# Mutations in a minibinder against bacterial inorganic pyrophosphatase

Target, a bacterial inorganic pyrophosphatase: MEYNPQFWQALDQLLARSALVIDRPKGSSHPRFPEMVYPLDYGYLENTASMDGEGVDVWVGTAQPPALDGLLWVVDLPKGDVEVKLLYGCTPQERELAFQFQNRPPYLLAQLALRPVAPLEKS

Starting binder: SEEEKIKKINAIFQAIIKAIQALETEEEAEAVIEFLDKKYKKLKKIVEEAGSPTKVQAVALGHLFMAIYLATEKLRKLKRRRKEEEKAQ

Backbone model:
Amino acid sequence: MEYNPQFWQALDQLLARSALVIDRPKGSSHPRFPEMVYPLDYGYLENTASMDGEGVDVWVGTAQPPALDGLLWVVDLPKGDVEVKLLYGCTPQERELAFQFQNRPPYLLAQLALRPVAPLEKS
Amino acid sequence: SEEEKIKKINAIFQAIIKAIQALETEEEAEAVIEFLDKKYKKLKKIVEEAGSPTKVQAVALGHLFMAIYLATEKLRKLKRRRKEEEKAQ
Repeated sequence: MEYNPQFWQALDQLLARSALVIDRPKGSSHPRFPEMVYPLDYGYLENTASMDGEGVDVWVGTAQPPALDGLLWVVDLPKGDVEVKLLYGCTPQERELAFQFQNRPPYLLAQLALRPVAPLEKS
Repeated sequence: SEEEKIKKINAIFQAIIKAIQALETEEEAEAVIEFLDKKYKKLKKIVEEAGSPTKVQAVALGHLFMAIYLATEKLRKLKRRRKEEEKAQ
């Protein structure tokens, strides 16, 4: 699926003007499940919200320079909602780790949407 | 029957999720998480001692895990809201 380029540019602006807060650092455990370790920094954009006032969540990887690489759609069947999680500075391996963290059938169903990248002349 | 038991625990799970969505304070969320965590650990111990879960127990474990996960995410959002309100003052 191809998204409107202006959609990605709007997310770039949101990321640029919002403070990013990491509240689940890479390597930390979930507060209730010691075996559930955050594979990347996970946080949110301050003062961003859906109509319910919740900040936009962000997975932050190690790619340099960091860029908005895509997003995860997460369908939450128990709650009956759909949320987006941004992928910022995520290598291909890192976005797969974030996907696996978020995709928890039969309850939470994630879908990765990748931002198109300009061709590089060399690696 | 096994299917009737699963329908009952699915209904209980939905009621728990509605209660989680209705939480208004961090203290309420923490109390719910603690209650669910105790139920989860008790069931895990029963399953461990039996060697494997029944189908009903496996469904109940998944529900409890997910309820704790979602309640903890609600607590995370309540904490986020408090911190943003503090900065706005």

All structures and binding effects described here are computed predictions, not measurements.

## Trial 1: R80I

Binder R80, in helix 3, lies against target Y44, hydrogen-bonds to the G55 backbone and forms a salt bridge with D57. Carrying R80I, the binder is predicted to bind about as before. Isoleucine gives up the polar bonds but contacts target Y44 and E54, so packing may compensate. The baseline keeps R80.

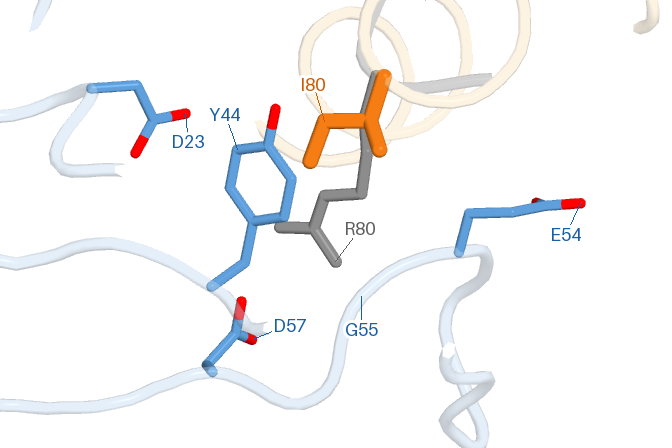
R80I, with the old side chain gray, the new one orange, and target D23, Y44, E54, G55 and D57 blue. Each close-up shows one of several predicted models, with close polar atoms joined by dashes; the text follows the consensus of the predictions, so the two can differ.

## Trial 2: Q21K

Binder Q21, in helix 1, rests on target K79 and hydrogen-bonds to its backbone. As a variant of the baseline, Q21K is predicted to be about equally effective. Lysine preserves both interactions, probably because it too is a long hydrogen-bond donor. The mutation is not adopted.

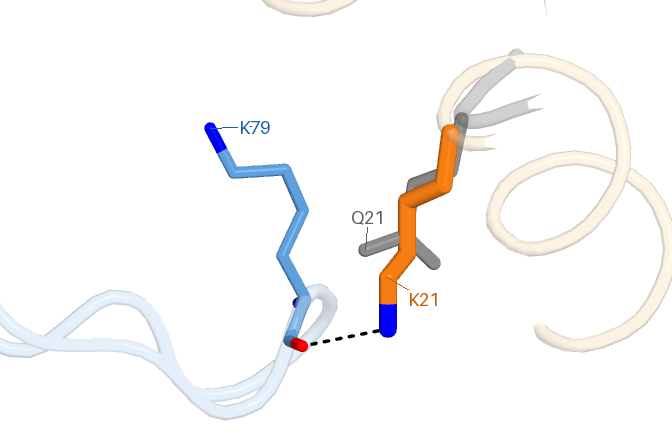
Q21K beside target K79.

## Trial 3: F13Y, Q21R and R81K

In binder helix 1, F13 contacts target P78 and Y107, and Q21 engages target K79; in helix 3, R81 pairs with target E54. With F13Y, Q21R and R81K together, predicted binding gets far worse.

Y13 and R21 keep their predecessors' contacts, while K81 touches target E54 without the salt bridge. Binder I17 and L70 lose target P78, suggesting disturbed packing around the proline, but no single mutation can be blamed. All are discarded.

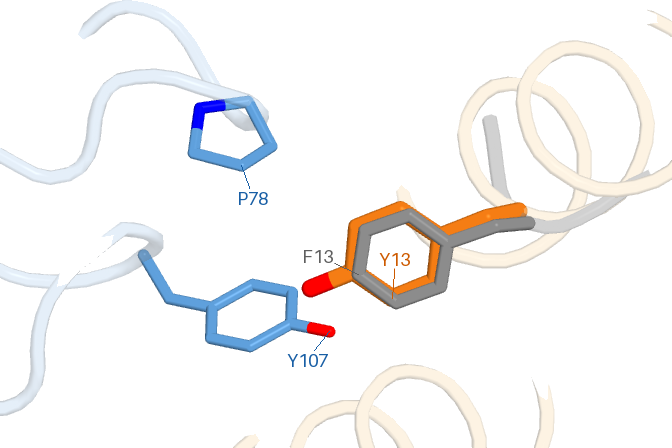
F13Y with target P78 and Y107.

## Trial 4: Q14R

Binder Q14, in helix 1, only grazes target P78. With Q14R, the binder is expected to hold the target much more loosely. Arginine finds no stable partner, binder F13 loses target P78 and Y107, and binder I17 loses target K79. The longer, charged side chain may unsettle helix 1 against the target. Q14 stays.

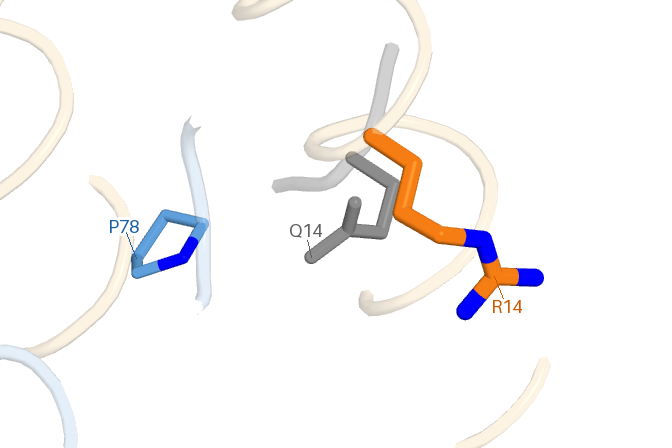
Q14R near target P78.

## Trial 5: E73D, R80N and E84D

These mutations shorten side chains along binder helix 3. E73 brushes target Y38 and Y42, R80 engages target Y44, G55 and D57, and E84 hydrogen-bonds to the target N47 backbone. The computed result is impaired binding.

N80 and D84 hydrogen-bond to target D23 and Y44, respectively, but D73 sits near target D52, and D84 near target E46. Removing a positive charge while bringing carboxylates together plausibly suits this acidic surface poorly. The set is dropped.

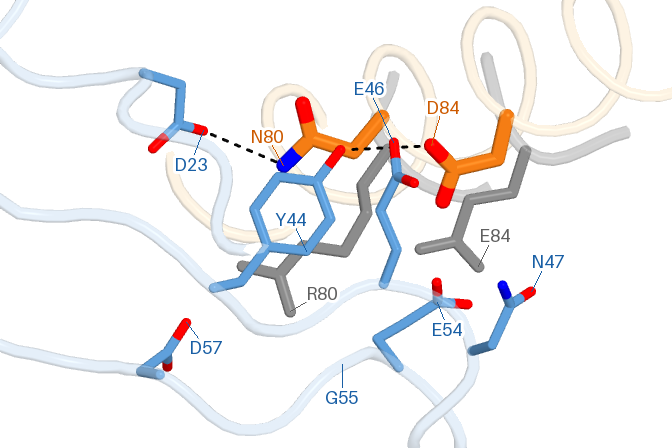
R80N and E84D among target D23, Y44, E46, N47, E54, G55 and D57.

## Trial 6: I17N

Binder I17, in helix 1, nestles against target P78 and K79. Bearing I17N, the binder is predicted to bind far less readily. Asparagine retains only P78, and binder Q21 loses its hydrogen bond to target K79. A polar amide probably matches the proline ring and lysine's hydrocarbon stem less well than isoleucine, which is retained.

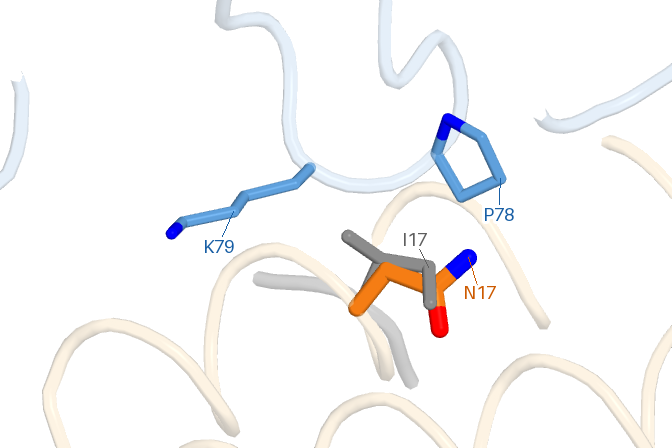
I17N with target P78 and K79.

## Trial 7: K41Y, Y69L and E84K

Binder K41, in helix 2, has no lasting target contact. In helix 3, Y69 lies against target H30, M36 and L108, and E84 bonds to the target N47 backbone. The variant combining K41Y, Y69L and E84K is predicted to be a stronger binder than the baseline.

Y41 merely skims target R32 and F33, L69 settles against target H30, F33 and M36, and K84 forms a salt bridge with target E54. Both nonpolar fit and charge complementarity could contribute, although their effects are not separated. This variant becomes the baseline.

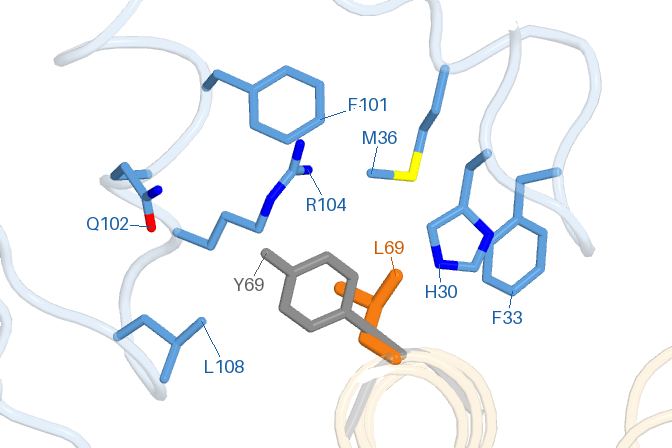
Y69L among target H30, F33, M36, F101, Q102, R104 and L108.

## Trial 8: L69E

The binder's new L69 contacts target H30, F33 and M36. In the case of L69E, modelled binding gets worse. Glutamate gains a salt bridge with target R104 but loses H30, and binder M66 loses target R104. The bridge probably fails to repay the cost of placing a charge against nonpolar target F33 and M36. L69 is kept.

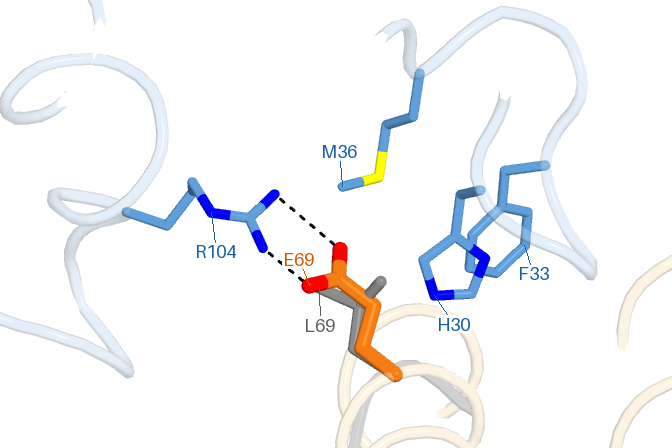
L69E with target H30, F33, M36 and R104.

## Trial 9: Q14R, F65Y and L69T

Binder Q14 lightly touches target P78, while in helix 3, F65 rests on target F33, and L69 on target H30, F33 and M36. With Q14R, F65Y and L69T, the binder is expected to bind more loosely.

R14 again lacks a stable partner. Y65 adds contact with target M36 and a hydrogen bond to E35, but the smaller T69 scarcely reaches leucine's partners. Lost packing is one possible cause, and Q14R, unfavorable alone in trial 4, is another. The baseline stands.

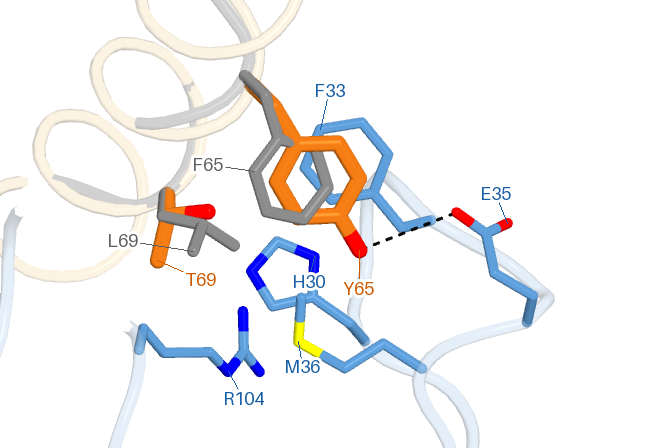
F65Y and L69T with target H30, F33, E35, M36 and R104.

## Trial 10: Y40K

Binder Y40, in helix 2, leans on target F33. The prediction for Y40K is severely impaired binding. Lysine makes only glancing contact with target R32 and F33. Binder F13 also loses its target contacts, and binder G62 its backbone hydrogen bond to target Y107. Those distant losses are tolerated in trial 1, so the missing aromatic packing is the likelier cause. Y40 stays.

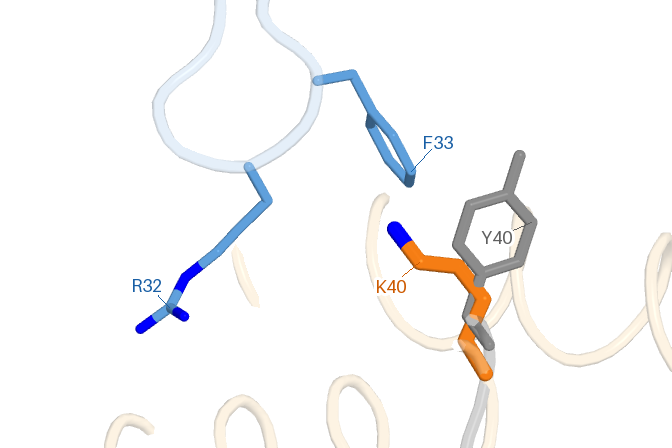
Y40K beside target R32 and F33.

## Trial 11: R80L

In the current baseline, binder R80 contacts target Y44 and E54, bonds to the E54 and G55 backbones, and pairs with D57. Carrying R80L, the binder is predicted to bind much as before. Leucine keeps only the packing. Binder K77 trades a salt bridge with target E83 for contact with target G53 and hydrogen bonds to the E54 and G55 backbones, perhaps standing in for arginine. R80L is not adopted.

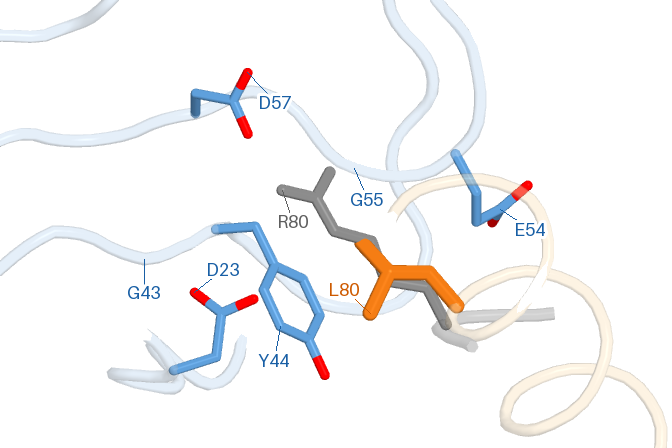
R80L among target D23, G43, Y44, E54, G55 and D57.

## Trial 12: R80I

R80I replaces the same binder arginine, which engages target Y44, E54, G55 and D57. As a variant of the present baseline, it is predicted to be a stronger binder, and it is carried forward.

Isoleucine contacts target Y44 and E54, and binder K77 rearranges as it does with leucine, so the contacts do not explain the advantage. Branching nearer the backbone may fit better here. Because R80I is neutral in trial 1, its benefit appears to depend on the mutations from trial 7.

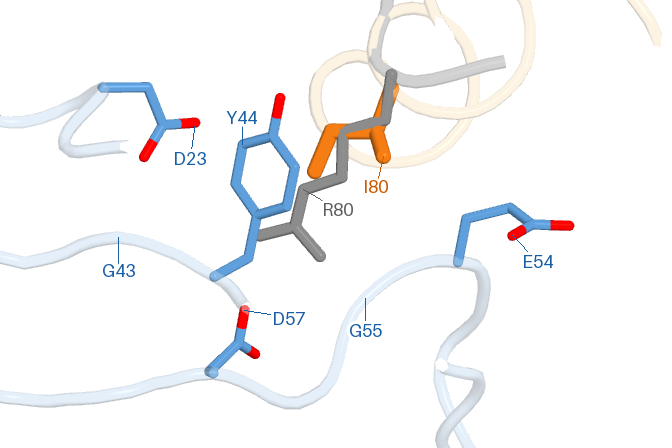
R80I among target D23, G43, Y44, E54, G55 and D57.

## Trial 13: D37I

Binder D37, in helix 2, lies against target R32 and forms a salt bridge with it. For D37I, predicted binding stays about where it was. Isoleucine maintains the packing while binder E30 gains a salt bridge to that arginine, which may offset the loss. The baseline keeps D37.

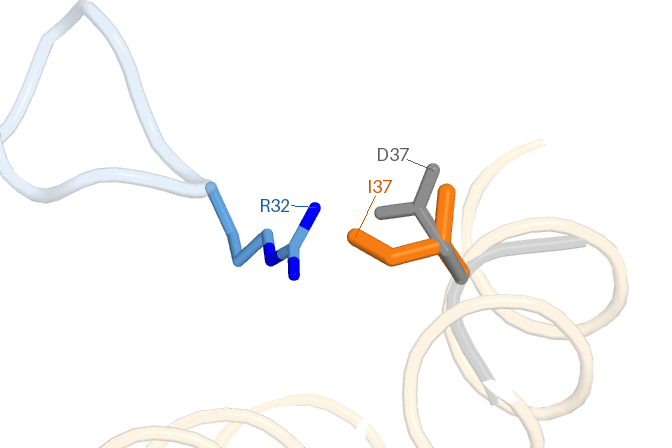
D37I beside target R32.

## Trial 14: R81K

Binder R81 now touches target E54 without a salt bridge. With R81K, the binder is expected to bind about as tightly as the baseline. Lysine preserves the contact and the charge, so either long basic side chain seems adequate here. R81 is retained.

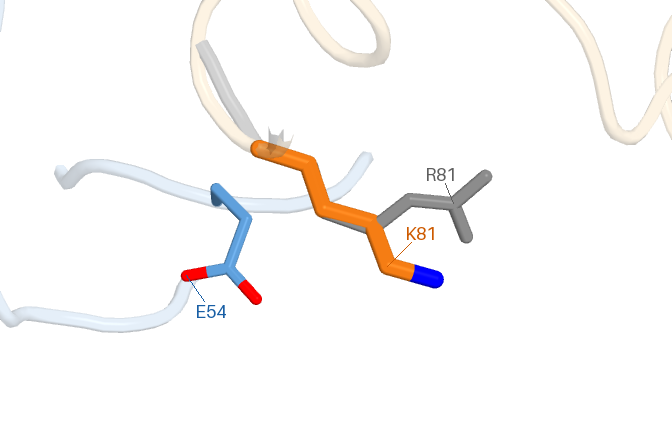
R81K beside target E54.

## Trial 15: Q21K, M66H and I80R

Binder Q21 engages target K79. In helix 3, M66 lies against target R104, Y107 and L108, and I80 against target Y44 and E54. The computed outcome for Q21K, M66H and I80R is impaired binding.

K21 keeps glutamine's contacts, and R80 forms salt bridges with target D23 and D57. H66 retains target Y107 but leaves R104 and L108 for P78 and a hydrogen bond with D76. Losing methionine's packing may hurt, but I80R also reverses the preceding gain, so M66H cannot be singled out. None is kept.

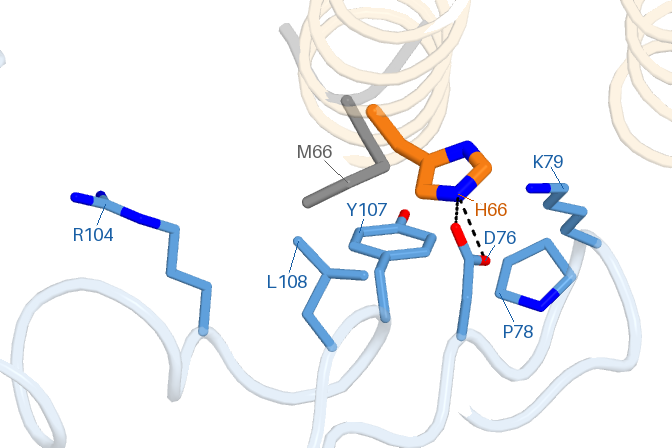
M66H among target D76, P78, K79, R104, Y107 and L108.

## Trial 16: L70H

Binder L70, in helix 3, rests on target P78. Bearing L70H, the binder is predicted to bind about as readily as before. Histidine keeps P78, reaches target K79 and hydrogen-bonds to target D76. Binder Q21 loses its bond to target K79, and binder M66 its contact with target R104, so gains and losses may cancel. L70 stays.

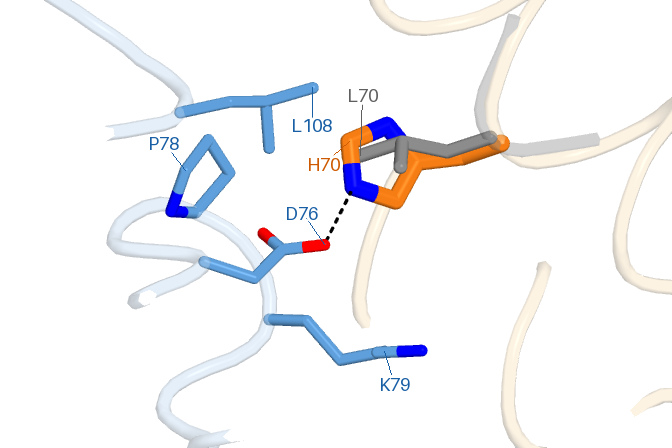
L70H with target D76, P78, K79 and L108.

## The design with K41Y, Y69L, R80I and E84K

The best design overall comes from trial 12. It has a confidently modelled interface and is predicted to bind better than the starting binder.

Final binder: SEEEKIKKINAIFQAIIKAIQALETEEEAEAVIEFLDKKYYKLKKIVEEAGSPTKVQAVALGHLFMAILLATEKLRKLKIRRKKEEKAQ

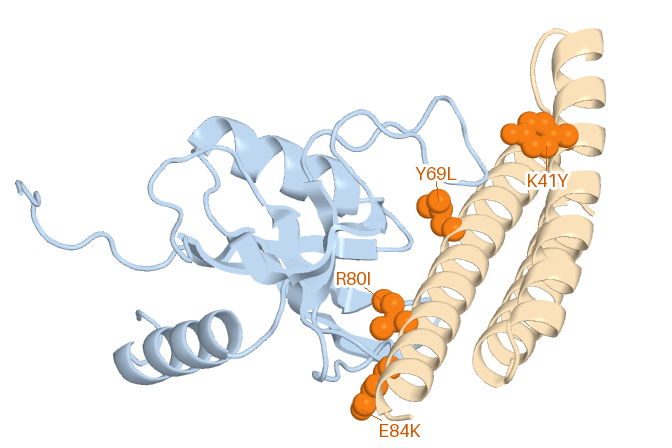
The final complex, with the target pale blue, the binder pale orange, and the side chains changed by K41Y, Y69L, R80I and E84K as orange spheres.

## What the predictions favor

Around target H30, F33 and M36, the predictions favor hydrophobic packing, with aromatic Y40 and nonpolar L69 on the binder, and disfavor a charge at either position. Near target P78, K79 and Y107, they favor nonpolar binder I17 and disfavor arginine at 14. Binder F13 and M66 also pack here, though their replacements are tested only in combinations.

Along the acidic surface around target E54 and D57, the favored binder supplies positive charges from R76, K77, K84 and K87, while its I80 lies against target Y44. Of these residues, only isoleucine is shown alone to improve predicted binding, and only alongside Y41, L69 and K84. Binder positions 21, 37, 70 and 81 tolerate the single mutations tried. Overall, the predictions favor preserving the hydrophobic contacts at binder positions 17, 40 and 69, and avoiding polar replacements there even when one offers a new salt bridge.